The target was a bacterial 4a-hydroxytetrahydrobiopterin dehydratase.

Target sequence: MTSLNEKTCIPCQGGFPPLPMDEKIQLKDQLDPRWSFTNDKKRLSLELACDKFNQPMAIANEIAKVADEQWHHPDLFISFGKLKVDLWTHKIDDLVESDFIFASKIDQILKSHKL

Starting antibody Fv, with heavy (HC) and light (LC) chains each numbered sequentially: VH: QVQLQQSDAELVKPGASVKISCKASGYTLTRPDLHWVKQKPEQGLEWIGYIDPGDGDTKYNEKFKGKATLTADKSSSTAYMQLNSLTSEDSAVYFCKMQGSGYWGQGTTLTVSS VL: DIVMTQSQKFMSTSLGNRVSVTCKASQNVLNVVAWFQQKPGQSPKTLIYSASERYSGVPDRFTGSGSGTDFTLTINNVQSEDLAEYFCQQAYTPELTFGGGTKLEIK

This is the structural model for those sequences.
């Protein structure tokens, strides 16, 4: 019943198996279509064109707050006019539901910035 | 399994209004945004607009501003599109689709006939 | 608005052949392109997302390629059930836009 962006990320713990491929695809369908699978569907990546340097930095700061609240941390790449976000669960070098939950929270941040 | 079920075909007179429904099953109607698409024979697919079912935010193709009104009822997992001031040009099949492109409704045929 | 152009409205081929359907975006849309198949009287069915990823249950003979502005759907070993219309779509912006469609005939 709960939408993906309303769920809470489960902290990365050893022993969680990677999601099956069909489940990865179903969860990705709930994300902004600008998210891509990378690394043989073991990572999610989002690349955004932004305004100047301030916009990508402002979005990154909001992401940082969510990352600490959820204890789930993406890789962020910021340059002039660009934000890139990479998400995966490092302990298993693959994707679990928490990666998709976090991506959906990023989608809400982007919507508030009209991106 | 996720499915989008649309309301039945409509036959209406010019000048009337119609409300087409799109009910999600398999999960709640949430983010991503729900889109509406028009298809006339031989004219392809035309984007009407979207609605965010979480907060009701909408965006419309300029061609459909004033023609279409999108709403959603989160509690029933149902989205609606109202079409106003119908003319024969509004006769088409209308689809709802989820963002992420995996799920399309079955379509609702609207016939506007005098 | 981002215009998606499918320059060929009709294509004819024979069973077993290879066909390519092209789609050109008016600006860079990265890889945020999907391809749909629509058979007469049916709703569209997703074949490809993210330019090159096959959707669940889609046969291997469908492949997508391209990035930026130029995209291609390739159908290898064309089967009789592939008689359909094929559309590209960009979702780089929330304002979705579709190609005009390409109808595939099988002789």
């Amino acid at each position: 019943m709960t939408s993906l962006n309303e769920k809470t990320c489960i902290p990365c713990q050893g022993g969680f198996p990677p999601l099956p491929m069909d489940e990865k695809i179903q969860l990705k369908d709930q994300l902004d279509p600008r998210w891509s699978f990378t690394n043989d569907k073991k990572r999610l990546s989002l690349e955004l064109a932004c305004d100047k340097f301030n916009q990508p930095m402002a979005i990154a700061n909001e992401i940082a707050k969510v990352a600490d609240e959820q204890w789930h941390h993406p890789d962020l790449f910021i340059s002039f006019g660009k934000l890139k976000v990479d998400l995966w669960t490092h302990k298993i070098d693959d994707l679990v539901e928490s990666d998709f939950i976090f991506a959906s929270k990023i989608d809400q941040i982007l919507k508030s910035h009209k991106l | 399994q996720v499915q989008l079920q649309q309301s039945d075909a409509e036959l209406v007179k010019p000048g009337a209004s119609v409300k087409i429904s799109c009910k999600a099953s398999g999960y709640t109607l949430t983010r991503p945004d729900l889109h509406w698409v028009k298809q006339k024979p031989e004219q392809g697919l035309e984007w009407i607009g979207y609605i965010d079912p979480g907060d009701g935010d909408t965006k419309y193709n300029e061609k459909f501003k004033g023609k279409a009104t999108l709403t959603a009822d989160k509690s029933s997992s149902t989205a609606y599109m109202q079409l106003n001031s119908l003319t024969s040009e509004d006769s088409a099949v209308y689809f709802c689709k989820m963002q992420g492109s995996g799920y399309w409704g079955q379509g609702t045929t609207l016939t506007v006939s005098s | 608005d981002i215009v998606m152009t499918q320059s060929q409205k009709f294509m004819s081929t024979s069973l077993g052949n290879r066909v390519s359907v092209t789609c050109k975006a008016s600006q860079n849309v990265l890889n945020v392109v999907a391809w749909f198949q629509q058979k007469p009287g049916q709703s569209p069915k997703t074949l490809i997302y993210s330019a090159s990823e096959r959707y669940s249950g889609v046969p291997d003979r469908f492949t997508g390629s391209g990035s930026g502005t130029d995209f291609t759907l390739t159908i290898n070993n064309v089967q009789s059930e592939d008689l359909a219309e094929y559309f590209c779509q960009q979702a780089y912006t929330p304002e979705l836009t579709f190609g005009g469609g390409t109808k595939l005939e099988i002789k």

Every structure and effect reported here was computed rather than measured.

LC E53F rendered the binder far less potent in predicted binding. LC Glu53, in CDR-L2, had formed a salt bridge with target Lys41, and with phenylalanine the complex could not be placed reliably. The lysine probably needed an acidic partner, which an aromatic ring could not supply.

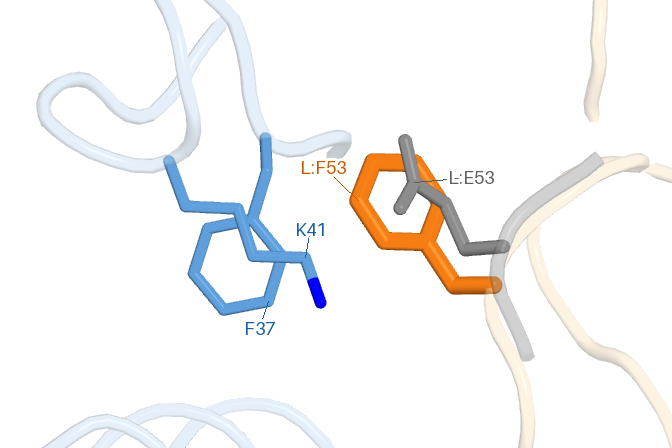
LC E53F beside target Phe37 and Lys41, with the old side chain gray, the new one orange and target residues blue. These views use one predicted model apiece and draw its polar contacts as dashes; the text follows the consensus of the predictions, so the two can differ.

Computed for HC Q99K was essentially unaltered binding. Glutamine and lysine at this CDR-H3 position both rested against target Pro33, a contact that the methylene groups of either could plausibly provide. The starting sequence remained the working design.

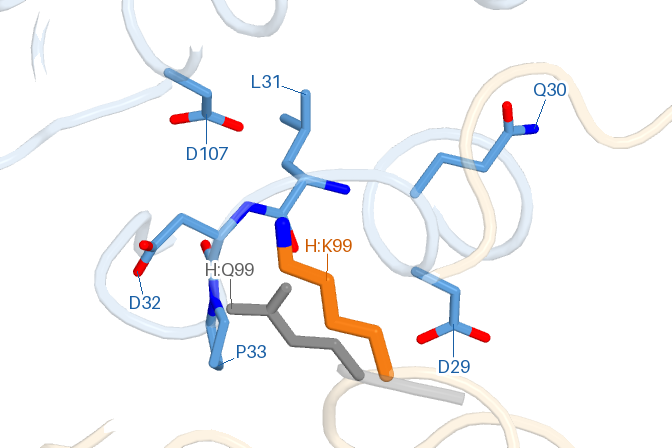
HC Q99K with target Asp29 through Pro33 and Asp107.

The LC Y55F mutant was predicted to engage the target less strongly than the working design did. LC Tyr55, in CDR-L2, had both leaned on target Asp29 and hydrogen-bonded to it, whereas the mutant had no dependable binding geometry. Since the swap removed only the hydroxyl, that hydrogen bond was the likely loss.

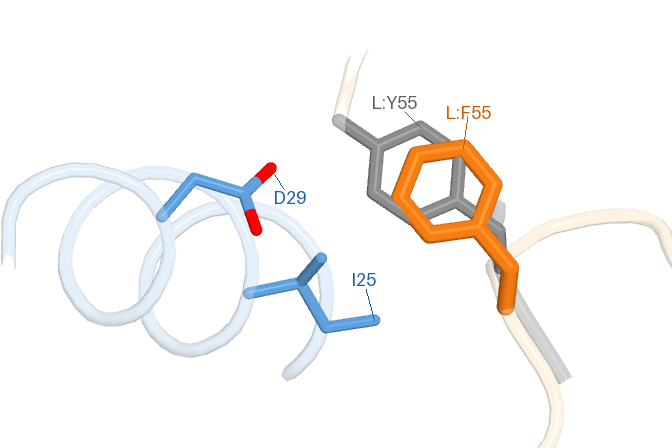
LC Y55F near target Ile25 and Asp29.

Given HC T28I+D33S+Q99E, the expected binding was greatly diminished. In CDR-H1, HC Thr28 had hydrogen-bonded to the backbone of target Met1 and HC Asp33 had paired with target Lys111, while HC Gln99 lay against target Pro33. The mutant's placement was uncertain. Losing two polar contacts or adding an acid near target Asp32 could have hurt, but no swap could be singled out.

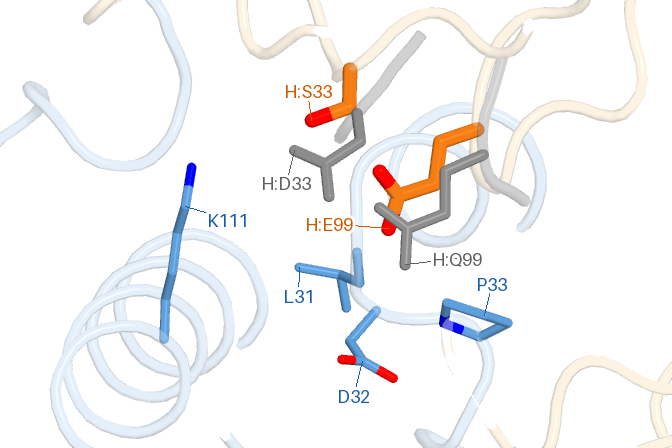
HC D33S+Q99E laid onto the earlier pose, with target Leu31, Asp32, Pro33 and Lys111.

The LC N31G mutant, built from the working design, was modelled as much the weaker binder. LC Asn31, in CDR-L1, had made a hydrogen bond to target Ser36, and no convincing complex emerged with glycine. The swap removed the bonding amide and may also have loosened the loop.

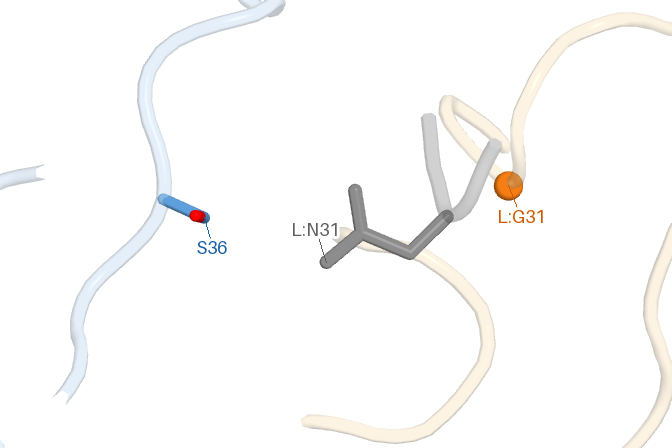
LC N31G next to target Ser36.

The predicted binding call for LC Y92N was a gain. The CDR-L3 tyrosine had lain against target Arg34, which the smaller asparagine only grazed, and HC Asp52 also lost its packing against target Lys111. These thinner contacts did not explain the improvement. The mutant became the working design.

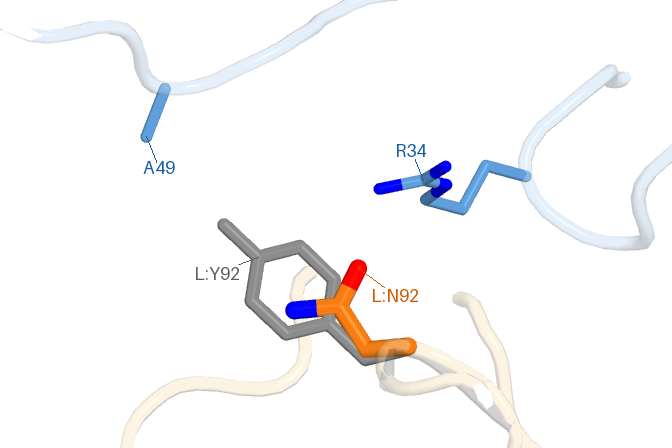
LC Y92N with target Arg34 and Ala49.

HC P32N+G102Q + LC V32D left the binder far less potent in the prediction. HC Pro32 had contacted target Gln30, HC Gly102 had skirted target Asp29, and LC Val32 had nestled against target Pro33 and Arg34. The mutant could not be positioned with confidence. A carboxylate in the valine's snug site may have been costly, although replacing proline and glycine could equally have reshaped the HC loops.

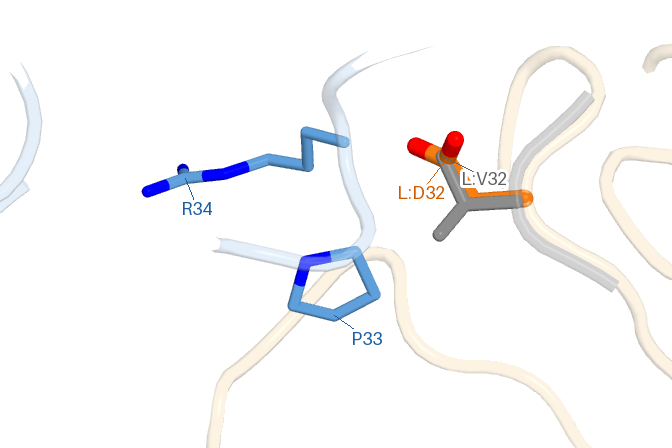
LC V32D laid onto the earlier pose, with target Pro33 and Arg34.

For LC P94R, the computation gave tighter binding. The CDR-L3 proline had made no lasting contact, but arginine reached target Lys111 and Leu115 and packed against both. Elsewhere, HC Thr30 gained a hydrogen bond to target Ser3. The added contacts apparently outweighed the cost of a positive charge near target Arg34 and Lys111, and the swap was carried forward.

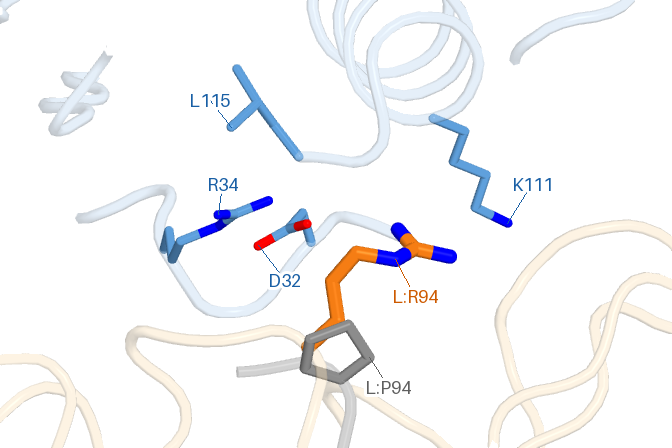
LC P94R among target Asp32, Arg34, Lys111 and Leu115.

The HC T28L+S101P + LC E53D mutant engaged the target more strongly, as modelled, than the working design did. HC Leu28 lay against target Met1, as the threonine by then had, and LC Asp53 preserved the salt bridge to target Lys41. HC Pro101, in CDR-H3, made less contact with target Asp29 than serine had, and HC Thr30 lost its new hydrogen bond. A more hydrophobic partner for methionine or a stiffer loop might have helped, but the contributions were inseparable. All three swaps entered the working design.

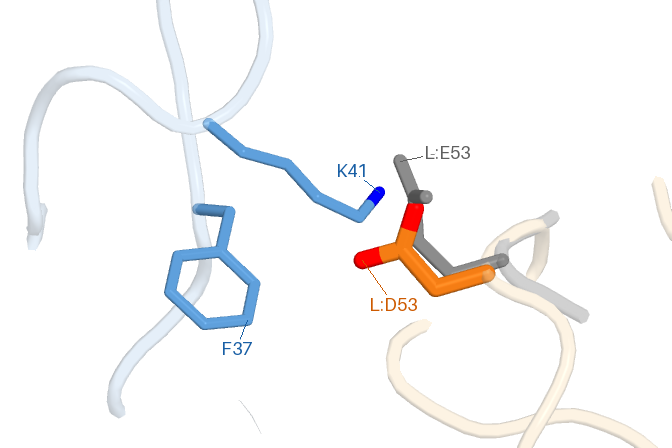
LC E53D beside target Phe37 and Lys41.

With HC R31N + LC N92Y+R94L, binding was expected to fall sharply. HC Arg31, in CDR-H1, had packed against target Gln108 and hydrogen-bonded to it, besides making a backbone hydrogen bond with target Lys111. The mutant, which lacked a well-defined pose, also replaced the LC arginine that reached target Leu115 and reversed the favorable swap at LC position 92. Any relief of repulsion near target Lys111 seemed too small to repay these combined changes.

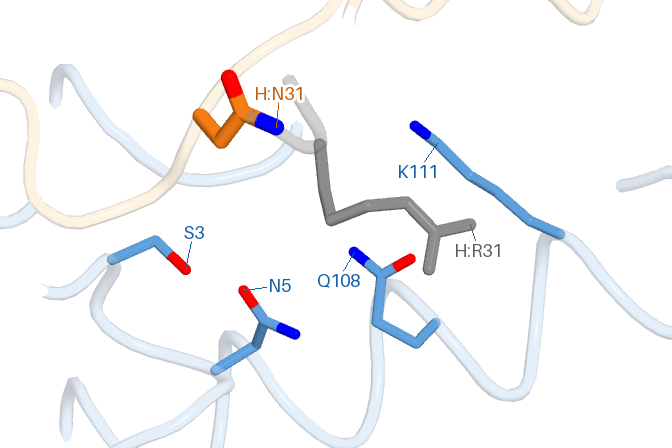
HC R31N laid onto the earlier pose, with target Ser3, Asn5, Gln108 and Lys111.

Built from the working design, the HC D33T mutant was predicted to be neither clearly stronger nor weaker. The salt bridge to target Lys111 disappeared, as did some HC Arg31 contacts and the packing of LC Leu30 against target Glu47. Meanwhile, HC Tyr27 gained hydrogen bonds to target Gln30 and Glu97, and HC Leu29 met target Leu27. These gains may have offset the losses. The swap was not retained.

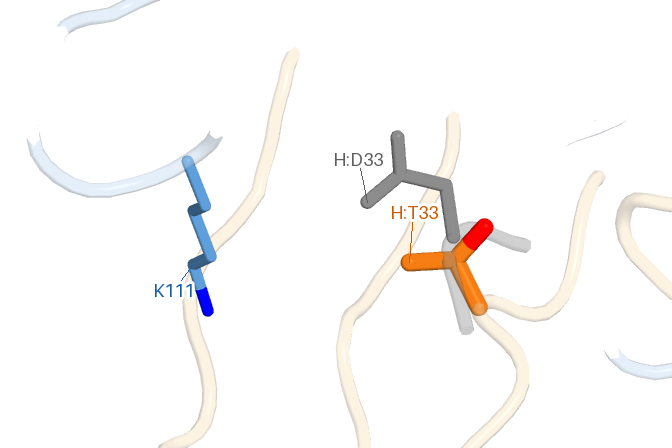
HC D33T near target Lys111.

The computed call for HC L28F was no appreciable change. Phenylalanine lay against target Met1 just as leucine had, suggesting that either hydrophobic group suited the flexible methionine and that extra bulk added little. Leucine stayed.

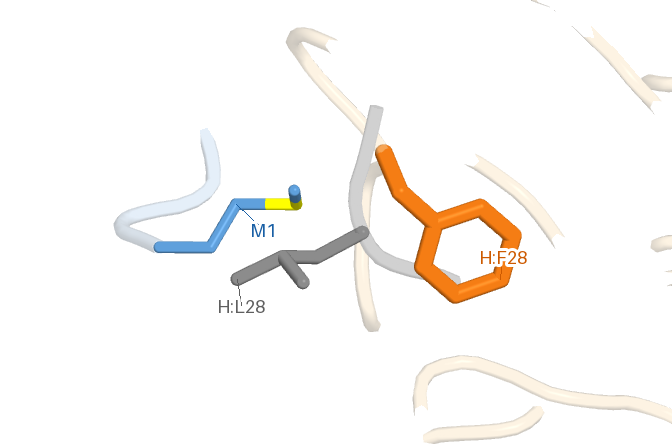
HC L28F next to target Met1.

HC Y27D+P101R + LC D53R rendered the binder much less potent, by prediction. The antibody adopted a different pose, in which HC Arg101 formed a salt bridge with target Asp29. However, the packing of HC Tyr27 against target Gln30 and the pairing of LC Asp53 with target Lys41 were gone, and neither replacement found a stable partner. Repulsion between LC Arg53 and that lysine was one plausible cause among the three swaps.

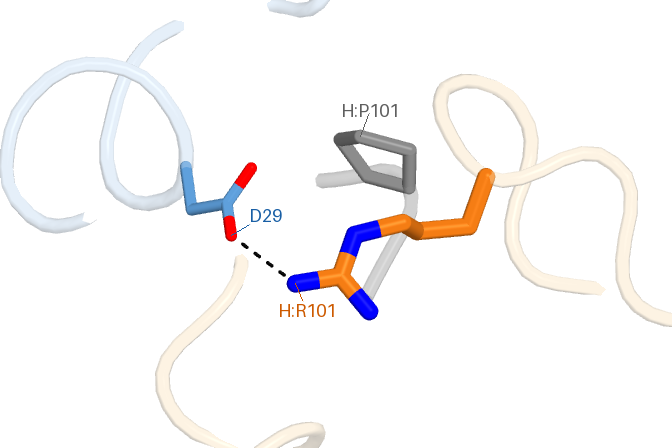
HC P101R with target Asp29.

Computed for HC G100D was far weaker binding. This CDR-H3 glycine had only brushed target Asp29, and the mutant gave no trustworthy arrangement. Aspartate probably brought both bulk and like charge too close to that residue, or disfavored a backbone shape available to glycine.

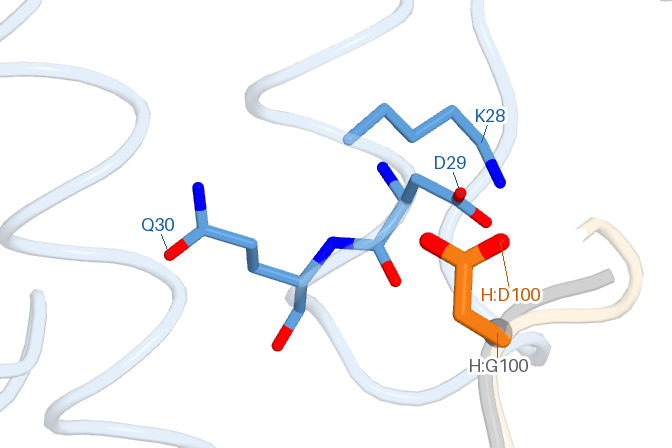
HC G100D laid onto the earlier pose, with target Lys28, Asp29 and Gln30.

The LC N31Q mutant was expected to engage the target about as strongly as the working design did. By this stage LC Asn31 scarcely reached target Ser36, whereas the longer glutamine packed against it and restored the hydrogen bond. The cost of ordering a more flexible side chain perhaps cancelled the benefit, and asparagine was kept.

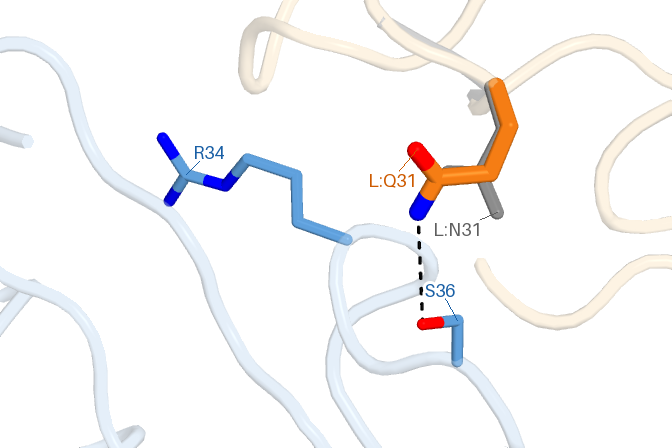
LC N31Q near target Arg34 and Ser36.

The best design overall carried HC T28L+S101P + LC E53D+Y92N+P94R. It had a confidently modelled interface and was predicted to bind far better than the starting antibody.

Final sequence: VH: QVQLQQSDAELVKPGASVKISCKASGYLLTRPDLHWVKQKPEQGLEWIGYIDPGDGDTKYNEKFKGKATLTADKSSSTAYMQLNSLTSEDSAVYFCKMQGPGYWGQGTTLTVSS VL: DIVMTQSQKFMSTSLGNRVSVTCKASQNVLNVVAWFQQKPGQSPKTLIYSASDRYSGVPDRFTGSGSGTDFTLTINNVQSEDLAEYFCQQANTRELTFGGGTKLEIK

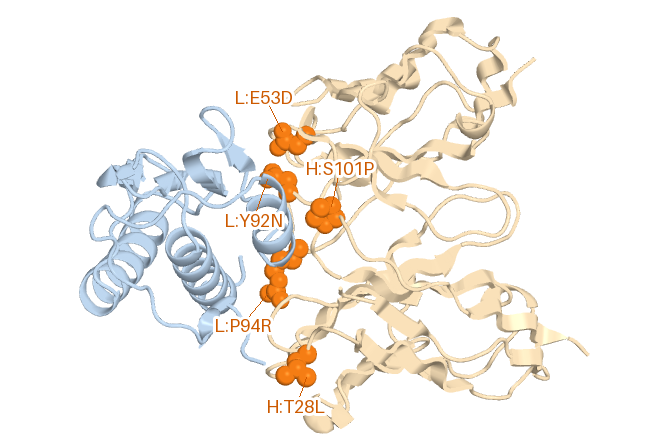
The final complex, with the target pale blue, the binder pale orange and side chains that differ from the start as orange spheres.

Taken together, the predictions favored two polar anchors in CDR-L2: an acid at LC position 53 for target Lys41, and LC Tyr55 with its hydroxyl for target Asp29. In CDR-L3 they preferred asparagine to tyrosine at LC position 92, and a long arginine at LC position 94 to reach target Lys111 and Leu115. Either amide served at LC position 31, glutamine or lysine at HC position 99, and leucine or phenylalanine at HC position 28.

The favored interface also set LC Val32 against target Pro33 and Arg34, HC Tyr27 against target Gln30, and HC Arg31 against target Gln108, though none was tested alone. HC Asp33 and Asp52 paired with target Lys111, the former proving replaceable by threonine. The predictions argued against phenylalanine at either CDR-L2 anchor, glycine at LC position 31, and aspartate in place of HC Gly100 beside target Asp29.